The binder covers a patch of helices and loops on a DUF4259 domain-containing protein from Xanthomonadaceae. The helices offer leucine and isoleucine side chains among charged and polar ones, and the loops are rich in aspartate.

The target sequence, possibly one domain of the protein: MGAWGHGSFENDDACDLVCDLTECTDLSMLEEALRAAINPDDYLEAPEAGRAVAAAEVVLALLGQPTDALAEEEELLAWVKARNQVPSATLLSLAQLAVQRVQADDCELRELKEESGSLDEWMAEVDRLQAGLRAAGGAAG

The starting design, a 63-residue minibinder with two helices: QSYYERIYEILSEMIEITFERLERVENEGGSEEEERFLLYLLSVLLYNRRQVQKVIERLRQQQ

In silico complex, binder last:
Amino acid sequence: MGAWGHGSFENDDACDLVCDLTECTDLSMLEEALRAAINPDDYLEAPEAGRAVAAAEVVLALLGQPTDALAEEEELLAWVKARNQVPSATLLSLAQLAVQRVQADDCELRELKEESGSLDEWMAEVDRLQAGLRAAGGAAG
Amino acid sequence: QSYYERIYEILSEMIEITFERLERVENEGGSEEEERFLLYLLSVLLYNRRQVQKVIERLRQQQ
């Protein structure tokens, strides 16, 4: 997996998701990425996990609460702000489940971060994403 | 095949049915209470299927 930082968008899988988003007319791409992380056979591979983290960041940003990781991606942030679609409560909940799954055992992305000595930094960013998703779920309720 | 592999298949079918119901609730405007129940059920099914898969893998490694 090509990655150059621990941020949610500092990797090839996240960049591929962003490219795919510009070609979609609805949010189905985000749902597909989140479901892939939630419902793997038994082991969550790094590309699917990285794609799901990026998808969850986009879901939260579309709800008006972009993390610093997404806000640093100027073109993506502009795309999010120009979009009229609001994620459903179901899509938000899938994002929460996916982010919980990538932090669990049997996730290749987590294992790679642990092996590279980046686990703490990566977990801090994922924890902030998870907290944002939970806060957005309470406000939507 | 094995008893646990059959349970895994059943859980997988229930997960897919749960996803289909969530799509209907979203598209047809179902109740908020139904949506919350389906999301809770999904989380329980996913967790249990992961536990069953771990048992399957352990048994395969003990051959």
């Amino acid at each position: 997996m090509g990655a150059w930082g621990h941020g949610s968008f500092e990797n090839d899988d996240a960049c591929d998701l962003v490219c795919d988003l510009t070609e979609c007319t609805d949010l189905s791409m985000l749902e597909e990425a989140l479901r892939a992380a939630i419902n793997p056979d038994d082991y969550l591979e790094a590309p699917e996990a990285g794609r799901a983290v990026a998808a969850a960041e986009v879901v939260l940003a579309l709800l008006g609460q972009p993390t610093d990781a997404l806000a640093e991606e100027e073109e993506l942030l502009a795309w999010v702000k120009a979009r009229n679609q609001v994620p459903s409560a179901t899509l938000l909940s899938l994002a929460q489940l996916a982010v919980q799954r990538v932090q669990a055992d049997d996730c290749e992305l987590r294992e790679l971060k642990e092996e590279s000595g980046s686990l703490d930094e990566w977990m801090a960013e994922v924890d902030r994403l998870q907290a944002g998703l939970r806060a957005a779920g309470g406000a939507a309720g | 095949q094995s008893y646990y592999e059959r349970i895994y298949e059943i859980l997988s079918e229930m997960i897919e049915i749960t996803f289909e119901r969530l799509e209907r609730v979203e598209n047809e405007g179902g109740s908020e209470e139904e949506e919350r129940f389906l999301l809770y059920l999904l989380s329980v099914l996913l967790y249990n299927r992961r536990q069953v898969q771990k048992v399957i893998e352990r048994l395969r490694q003990q051959q």

All structures here are computed, and whether a change helps or harms binding is a prediction that no measurement has checked. Each step makes replacements in the binder and compares the result with the running best, initially the starting design, which the modelling cannot place reliably on the target.

## Step 1: positions 39, 49 and 53

What comes of L to R at position 39, R to I at 49 and Q to R at 53, all in the second helix? The variant ranks worse. The replacements add positive charge and move a hydrophobic side chain along the helix, but neither design docks convincingly, so contacts cannot explain the difference.

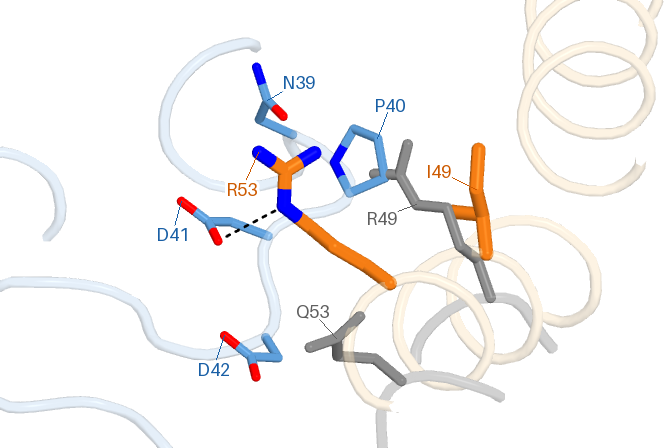
Q to R at 53 and R to I at 49 with target N39, P40, D41 and D42, with old side chains gray, new ones orange and target residues blue. Each close-up shows one of several predicted models, with close polar atoms joined by dashes; the text counts only contacts that most of the models share.

## Step 2: positions 15, 22 and 57

How does the binder fare with I to V at position 15, L to A at 22 and E to L at 57? It is predicted to bind more weakly. Two hydrophobic side chains shrink in the first helix and the second loses an acid, while the placement stays uncertain.

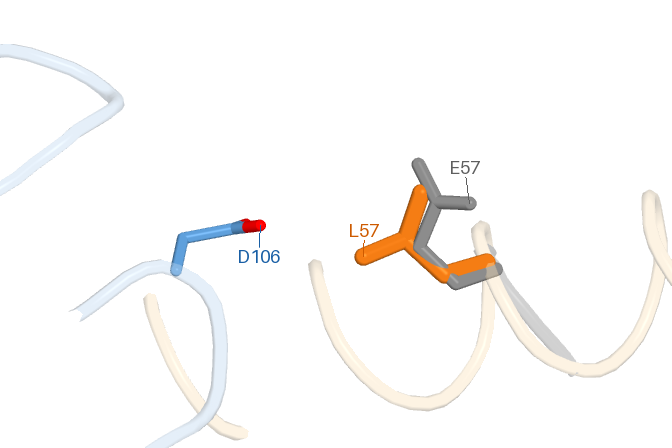
E to L at 57 with target D106, the old binder overlaid on the new pose.

## Step 3: positions 15 and 19

What about I to R at position 15 with F to Y at 19? The predicted effect is negative. Both make the first helix more polar, which could be costly if these side chains need burying, but there is no dependable structure to check.

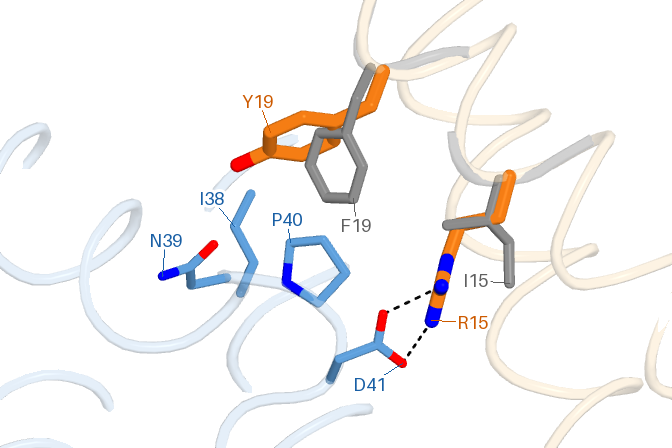
F to Y at 19 and I to R at 15 with target I38, N39, P40 and D41, the old binder overlaid on the new pose.

## Step 4: positions 8 and 49

Where do Y to W at position 8 and R to S at 49 leave the design? It scores below the start. The first helix gains a larger ring and the second loses a long, positive side chain, with no trustworthy contacts on either side of the comparison.

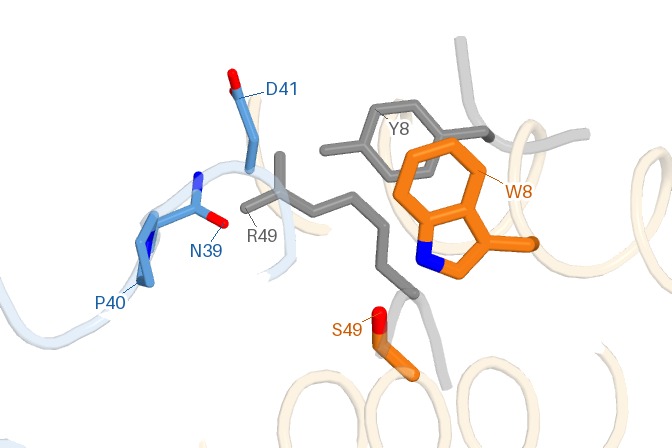
R to S at 49 and Y to W at 8 with target N39, P40 and D41.

## Step 5: positions 39 and 42

What follows from L to A at position 39 and L to I at 42? The result is inferior by the score. Alanine removes hydrophobic surface from the second helix, and isoleucine suits helices less well than leucine. Either might matter, but the binding mode remains unresolved.

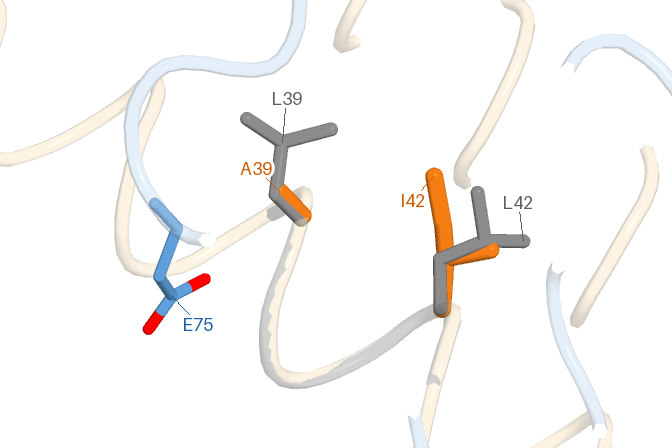
L to A at 39 and L to I at 42 with target E75, the old binder overlaid on the new pose.

## Step 6: positions 23, 50 and 54

What is the effect of E to S at position 23, R to W at 50 and K to Y at 54? This design ranks worse. Aromatic rings displace two positive charges on neighbouring turns of the second helix, and the first helix loses an acid. No credible complex emerges to show which matters.

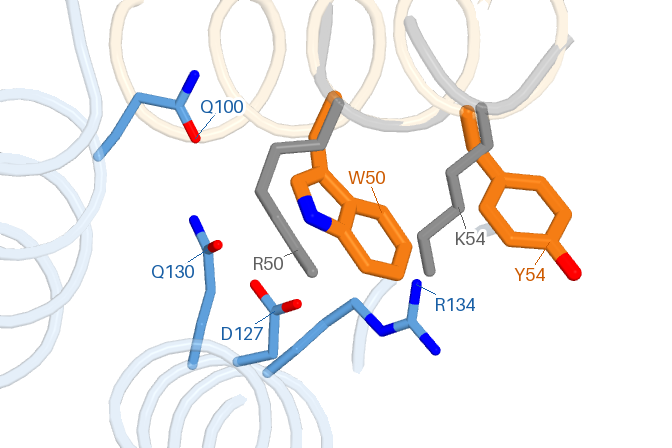
R to W at 50 and K to Y at 54 with target Q100, D127, Q130 and R134, the old binder overlaid on the new pose.

## Step 7: positions 15, 26 and 49

How do I to V at position 15, E to F at 26 and R to K at 49 compare? Together they score below the start. Two are conservative, while the phenylalanine puts a hydrophobic ring late in the first helix. Its partners, if any, cannot be identified with confidence.

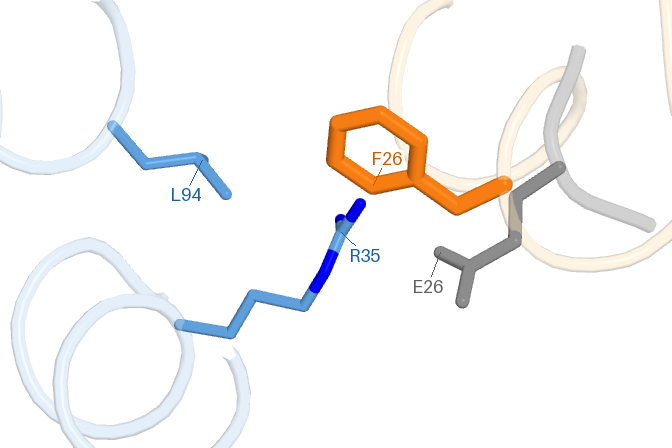
E to F at 26 with target R35 and L94, the old binder overlaid on the new pose.

## Step 8: positions 35, 50 and 53

What happens with E to L at position 35, R to A at 50 and Q to H at 53? The binder is predicted to bind more weakly. Its second helix gives up a charge of each sign, and its position on the target is still too doubtful to interpret.

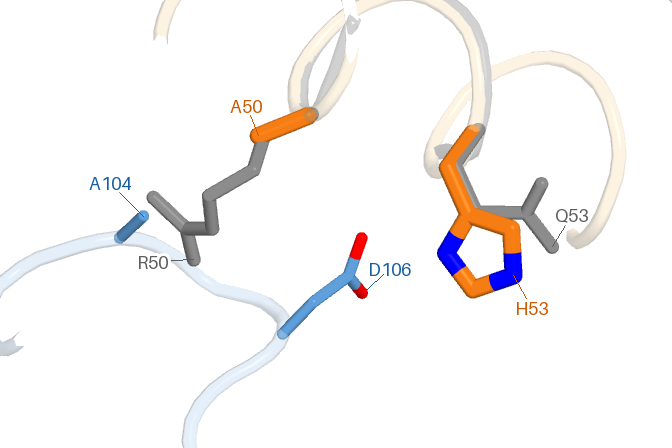
Q to H at 53 and R to A at 50 with target A104 and D106, the old binder overlaid on the new pose.

## Step 9: positions 15, 26 and 35

And I to P at position 15, E to N at 26 and E to D at 35? The predicted effect is negative. Proline lacks the backbone hydrogen a helix relies on, so it may disrupt the first helix, though no reliable contacts support an explanation. The start remains the running best.

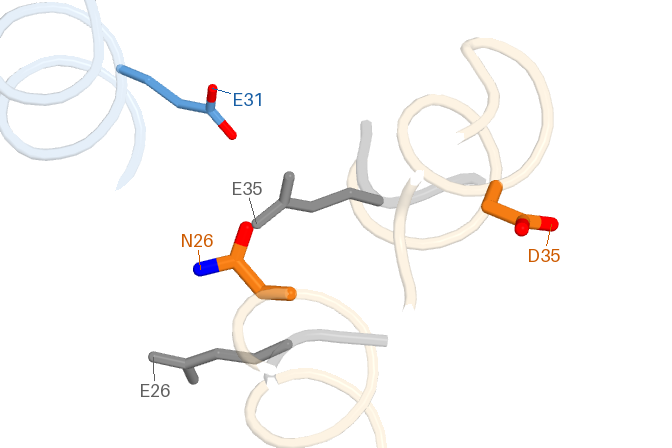
E to N at 26 and E to D at 35 with target E31, the old binder overlaid on the new pose.

## Step 10: positions 17 and 57

What do I to E at position 17 and E to K at 57 bring? The design ranks better and becomes the running best, with both replacements carried forward.

The binder now has a well-defined placement. Its K57, late in the second helix, forms salt bridges with target D42 and D106, which lie in separate loops. A glutamate would be repelled there, and the leucine of step 2 could not pair with either acid. Binder E17 makes no lasting target contact, so the lysine is the likelier cause, although the two are not tested apart.

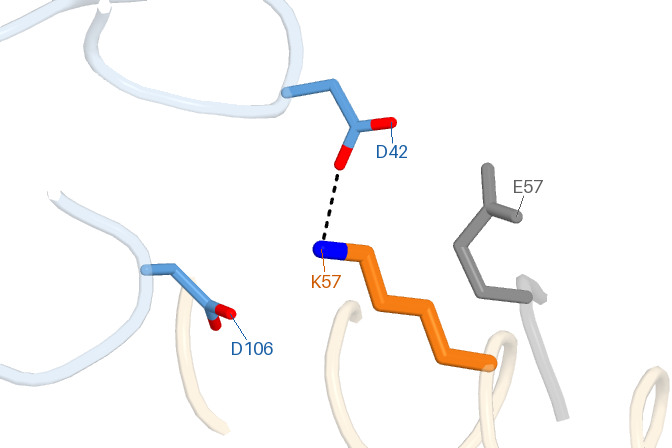
E to K at 57 with target D42 and D106.

## Step 11: positions 8, 23 and 53

What is the outcome of Y to H at position 8, E to D at 23 and Q to M at 53? The variant is predicted to bind much more tightly, and all three enter the running best.

Binder Y8 donated or accepted a hydrogen bond at the backbone of target D41; H8 both hydrogen-bonds to that aspartate and rests against it. Binder E23 had no steady partner, whereas the shorter D23 forms a salt bridge with target R35, despite sitting near the like charge of target E31. Binder M53 trades glutamine's hydrogen bond to target D42 for close contact with D41 and D42.

Elsewhere, binder F19 settles against target I38, and binder R49 meets target D41 and the backbone of N39. Binder E16, L42 and K57 lose their links to target N39, L97 and D106, respectively. The gain may reflect a better overall fit, and no single replacement can claim it.

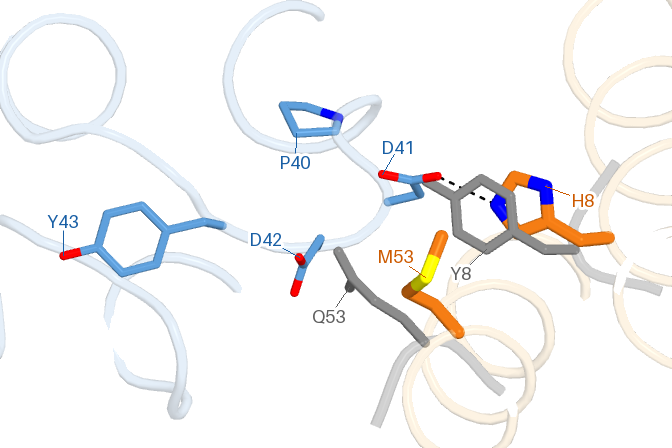
Q to M at 53 and Y to H at 8 with target P40, D41, D42 and Y43.

## Step 12: positions 26, 35 and 42

How does the design respond to E to V at position 26, E to Y at 35 and L to Y at 42? It scores far below the running best and can no longer be placed reliably.

Binder E26, though close to target E31, hydrogen-bonded to target S88 and T90, and binder E35 also bonded to T90. Valine cannot make such bonds, and tyrosine has a very different shape from glutamate. Binder L42 only grazed target L94 and L97, but a bulky ring may not fit there. Any of these could contribute.

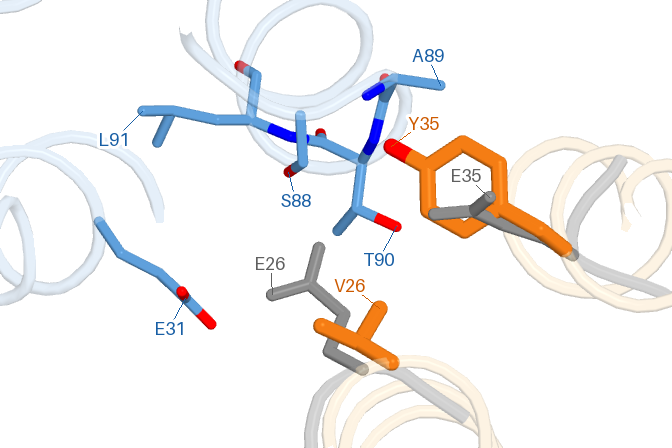
E to V at 26 and E to Y at 35 with target E31, S88, A89, T90 and L91, the variant overlaid on the earlier pose.

## Step 13: positions 23, 26 and 50

What of D to Y at position 23, E to A at 26 and R to K at 50? The variant is far inferior by the score.

Binder Y23 loses the salt bridge to target R35 and merely brushes E31, while binder A26 gives up the bonds to target S88 and T90. Binder R50 lay against target R101 and paired with D105; K50 pairs with D106 instead, keeping the like charge of R101 nearby without the packing. Binder E16 picks up target R35 and N39, but contacts with target D41 thin out. Removing acids from beside target E31 apparently does not repay these losses.

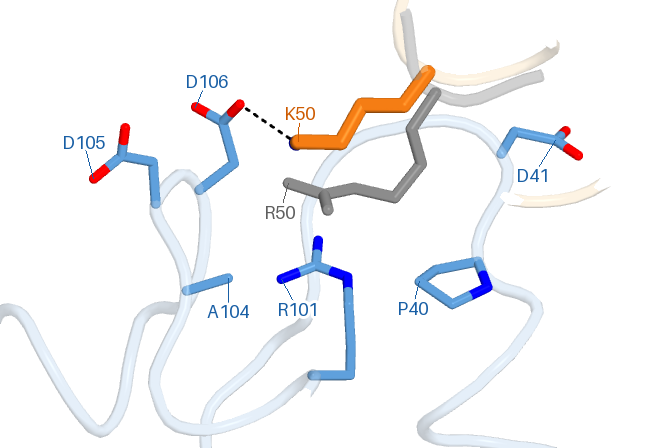
R to K at 50 with target P40, D41, R101, A104, D105 and D106.

## Step 14: positions 8, 39 and 54

What results from H to N at position 8, L to A at 39 and K to E at 54? The design ranks far worse, and its docking becomes uncertain.

Each replacement alters a contact residue. Binder H8 held target D41, binder L39 nestled against target T90 and S93, and binder K54 formed a salt bridge with target D105. Alanine probably leaves a gap, and glutamate would face another acid, but their shares of the loss cannot be separated.

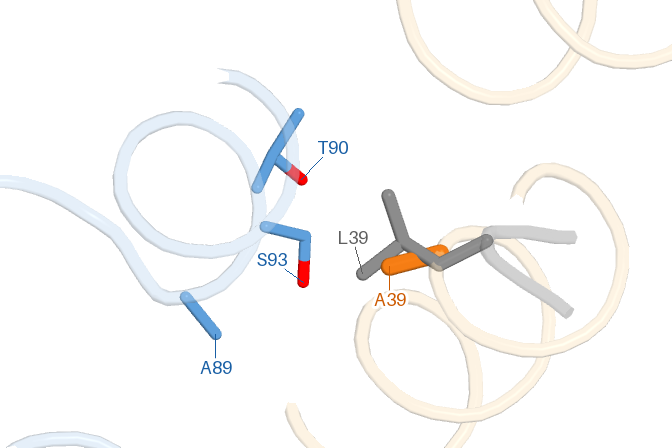
L to A at 39 with target A89, T90 and S93.

## Step 15: positions 8, 18 and 25

Where do H to K at position 8, T to V at 18 and V to I at 25 lead? The predicted effect is positive, and all three first-helix replacements join the running best.

Binder K8 still lies against target D41, but turns histidine's hydrogen bond into a salt bridge, as suits an acidic loop. Positions 18 and 25 have no steady target contact before or after, so any effect of theirs is probably indirect. Binder F19 and L42 now pack against target L94 and L97, respectively. Binder R49 gains the backbone of target P40 while dropping a bond to N39, and binder M53 leaves target D41. The lysine is a plausible contributor, though never isolated.

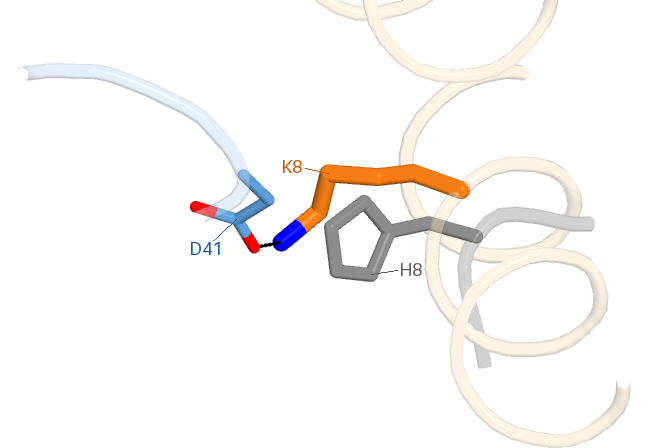
H to K at 8 with target D41.

## Step 16: positions 13 and 43

What do E to R at position 13 and S to A at 43 do? The design ranks about the same, and neither is kept. Binder position 13 has no steady partner with either charge, and position 43 only skims target L97 as serine or alanine. Such marginal involvement fits the flat result.

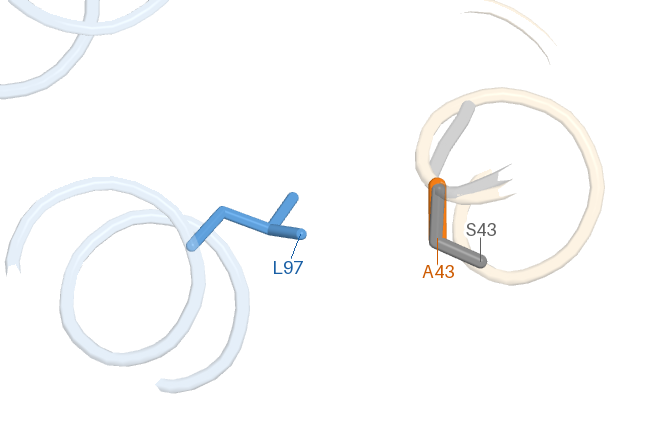
S to A at 43 with target L97.

## What this target wants

The best design overall comes from step 15, combining its replacements with those of steps 10 and 11. It ranks far better than the start and has a confidently modelled interface.

Its sequence: QSYYERIKEILSEMIEEVFERLDRIENEGGSEEEERFLLYLLSVLLYNRRQVMKVIKRLRQQQ

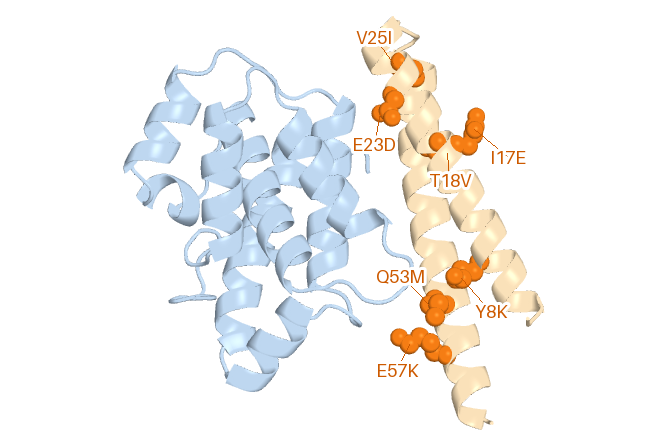
The final complex, with the target pale blue, the binder pale orange and side chains that differ from the start as orange spheres.

The predictions favor positive side chains facing the target's acidic loops. Binder K8 pairs with target D41, binder R50 and K54 with D105, and binder K57 with D42 and, once again in the final model, D106. Binder R49 hydrogen-bonds to the target backbone from I38 to P40, and an uncharged, flexible methionine at 53 lies against target D42.

Against the target's helices, they favor hydrophobic side chains: binder F19 on target R35, I38 and L94, binder L46 on I38, binder L42 on L97, and binder L39 on T90 and S93. Acids serve at the edge, with binder D23 meeting target R35 and binder E35 meeting T90. Binder E26 is less clear, since the final model shows only its nearness to target E31, yet every variant replacing it ranks worse.

The predictions argue against acids at binder positions 54 and 57, shrinking binder L39, putting tyrosine at 42, and stripping the acids from 23, 26 and 35. Because replacements always come in groups, each preference is an inference from contacts and combined outcomes.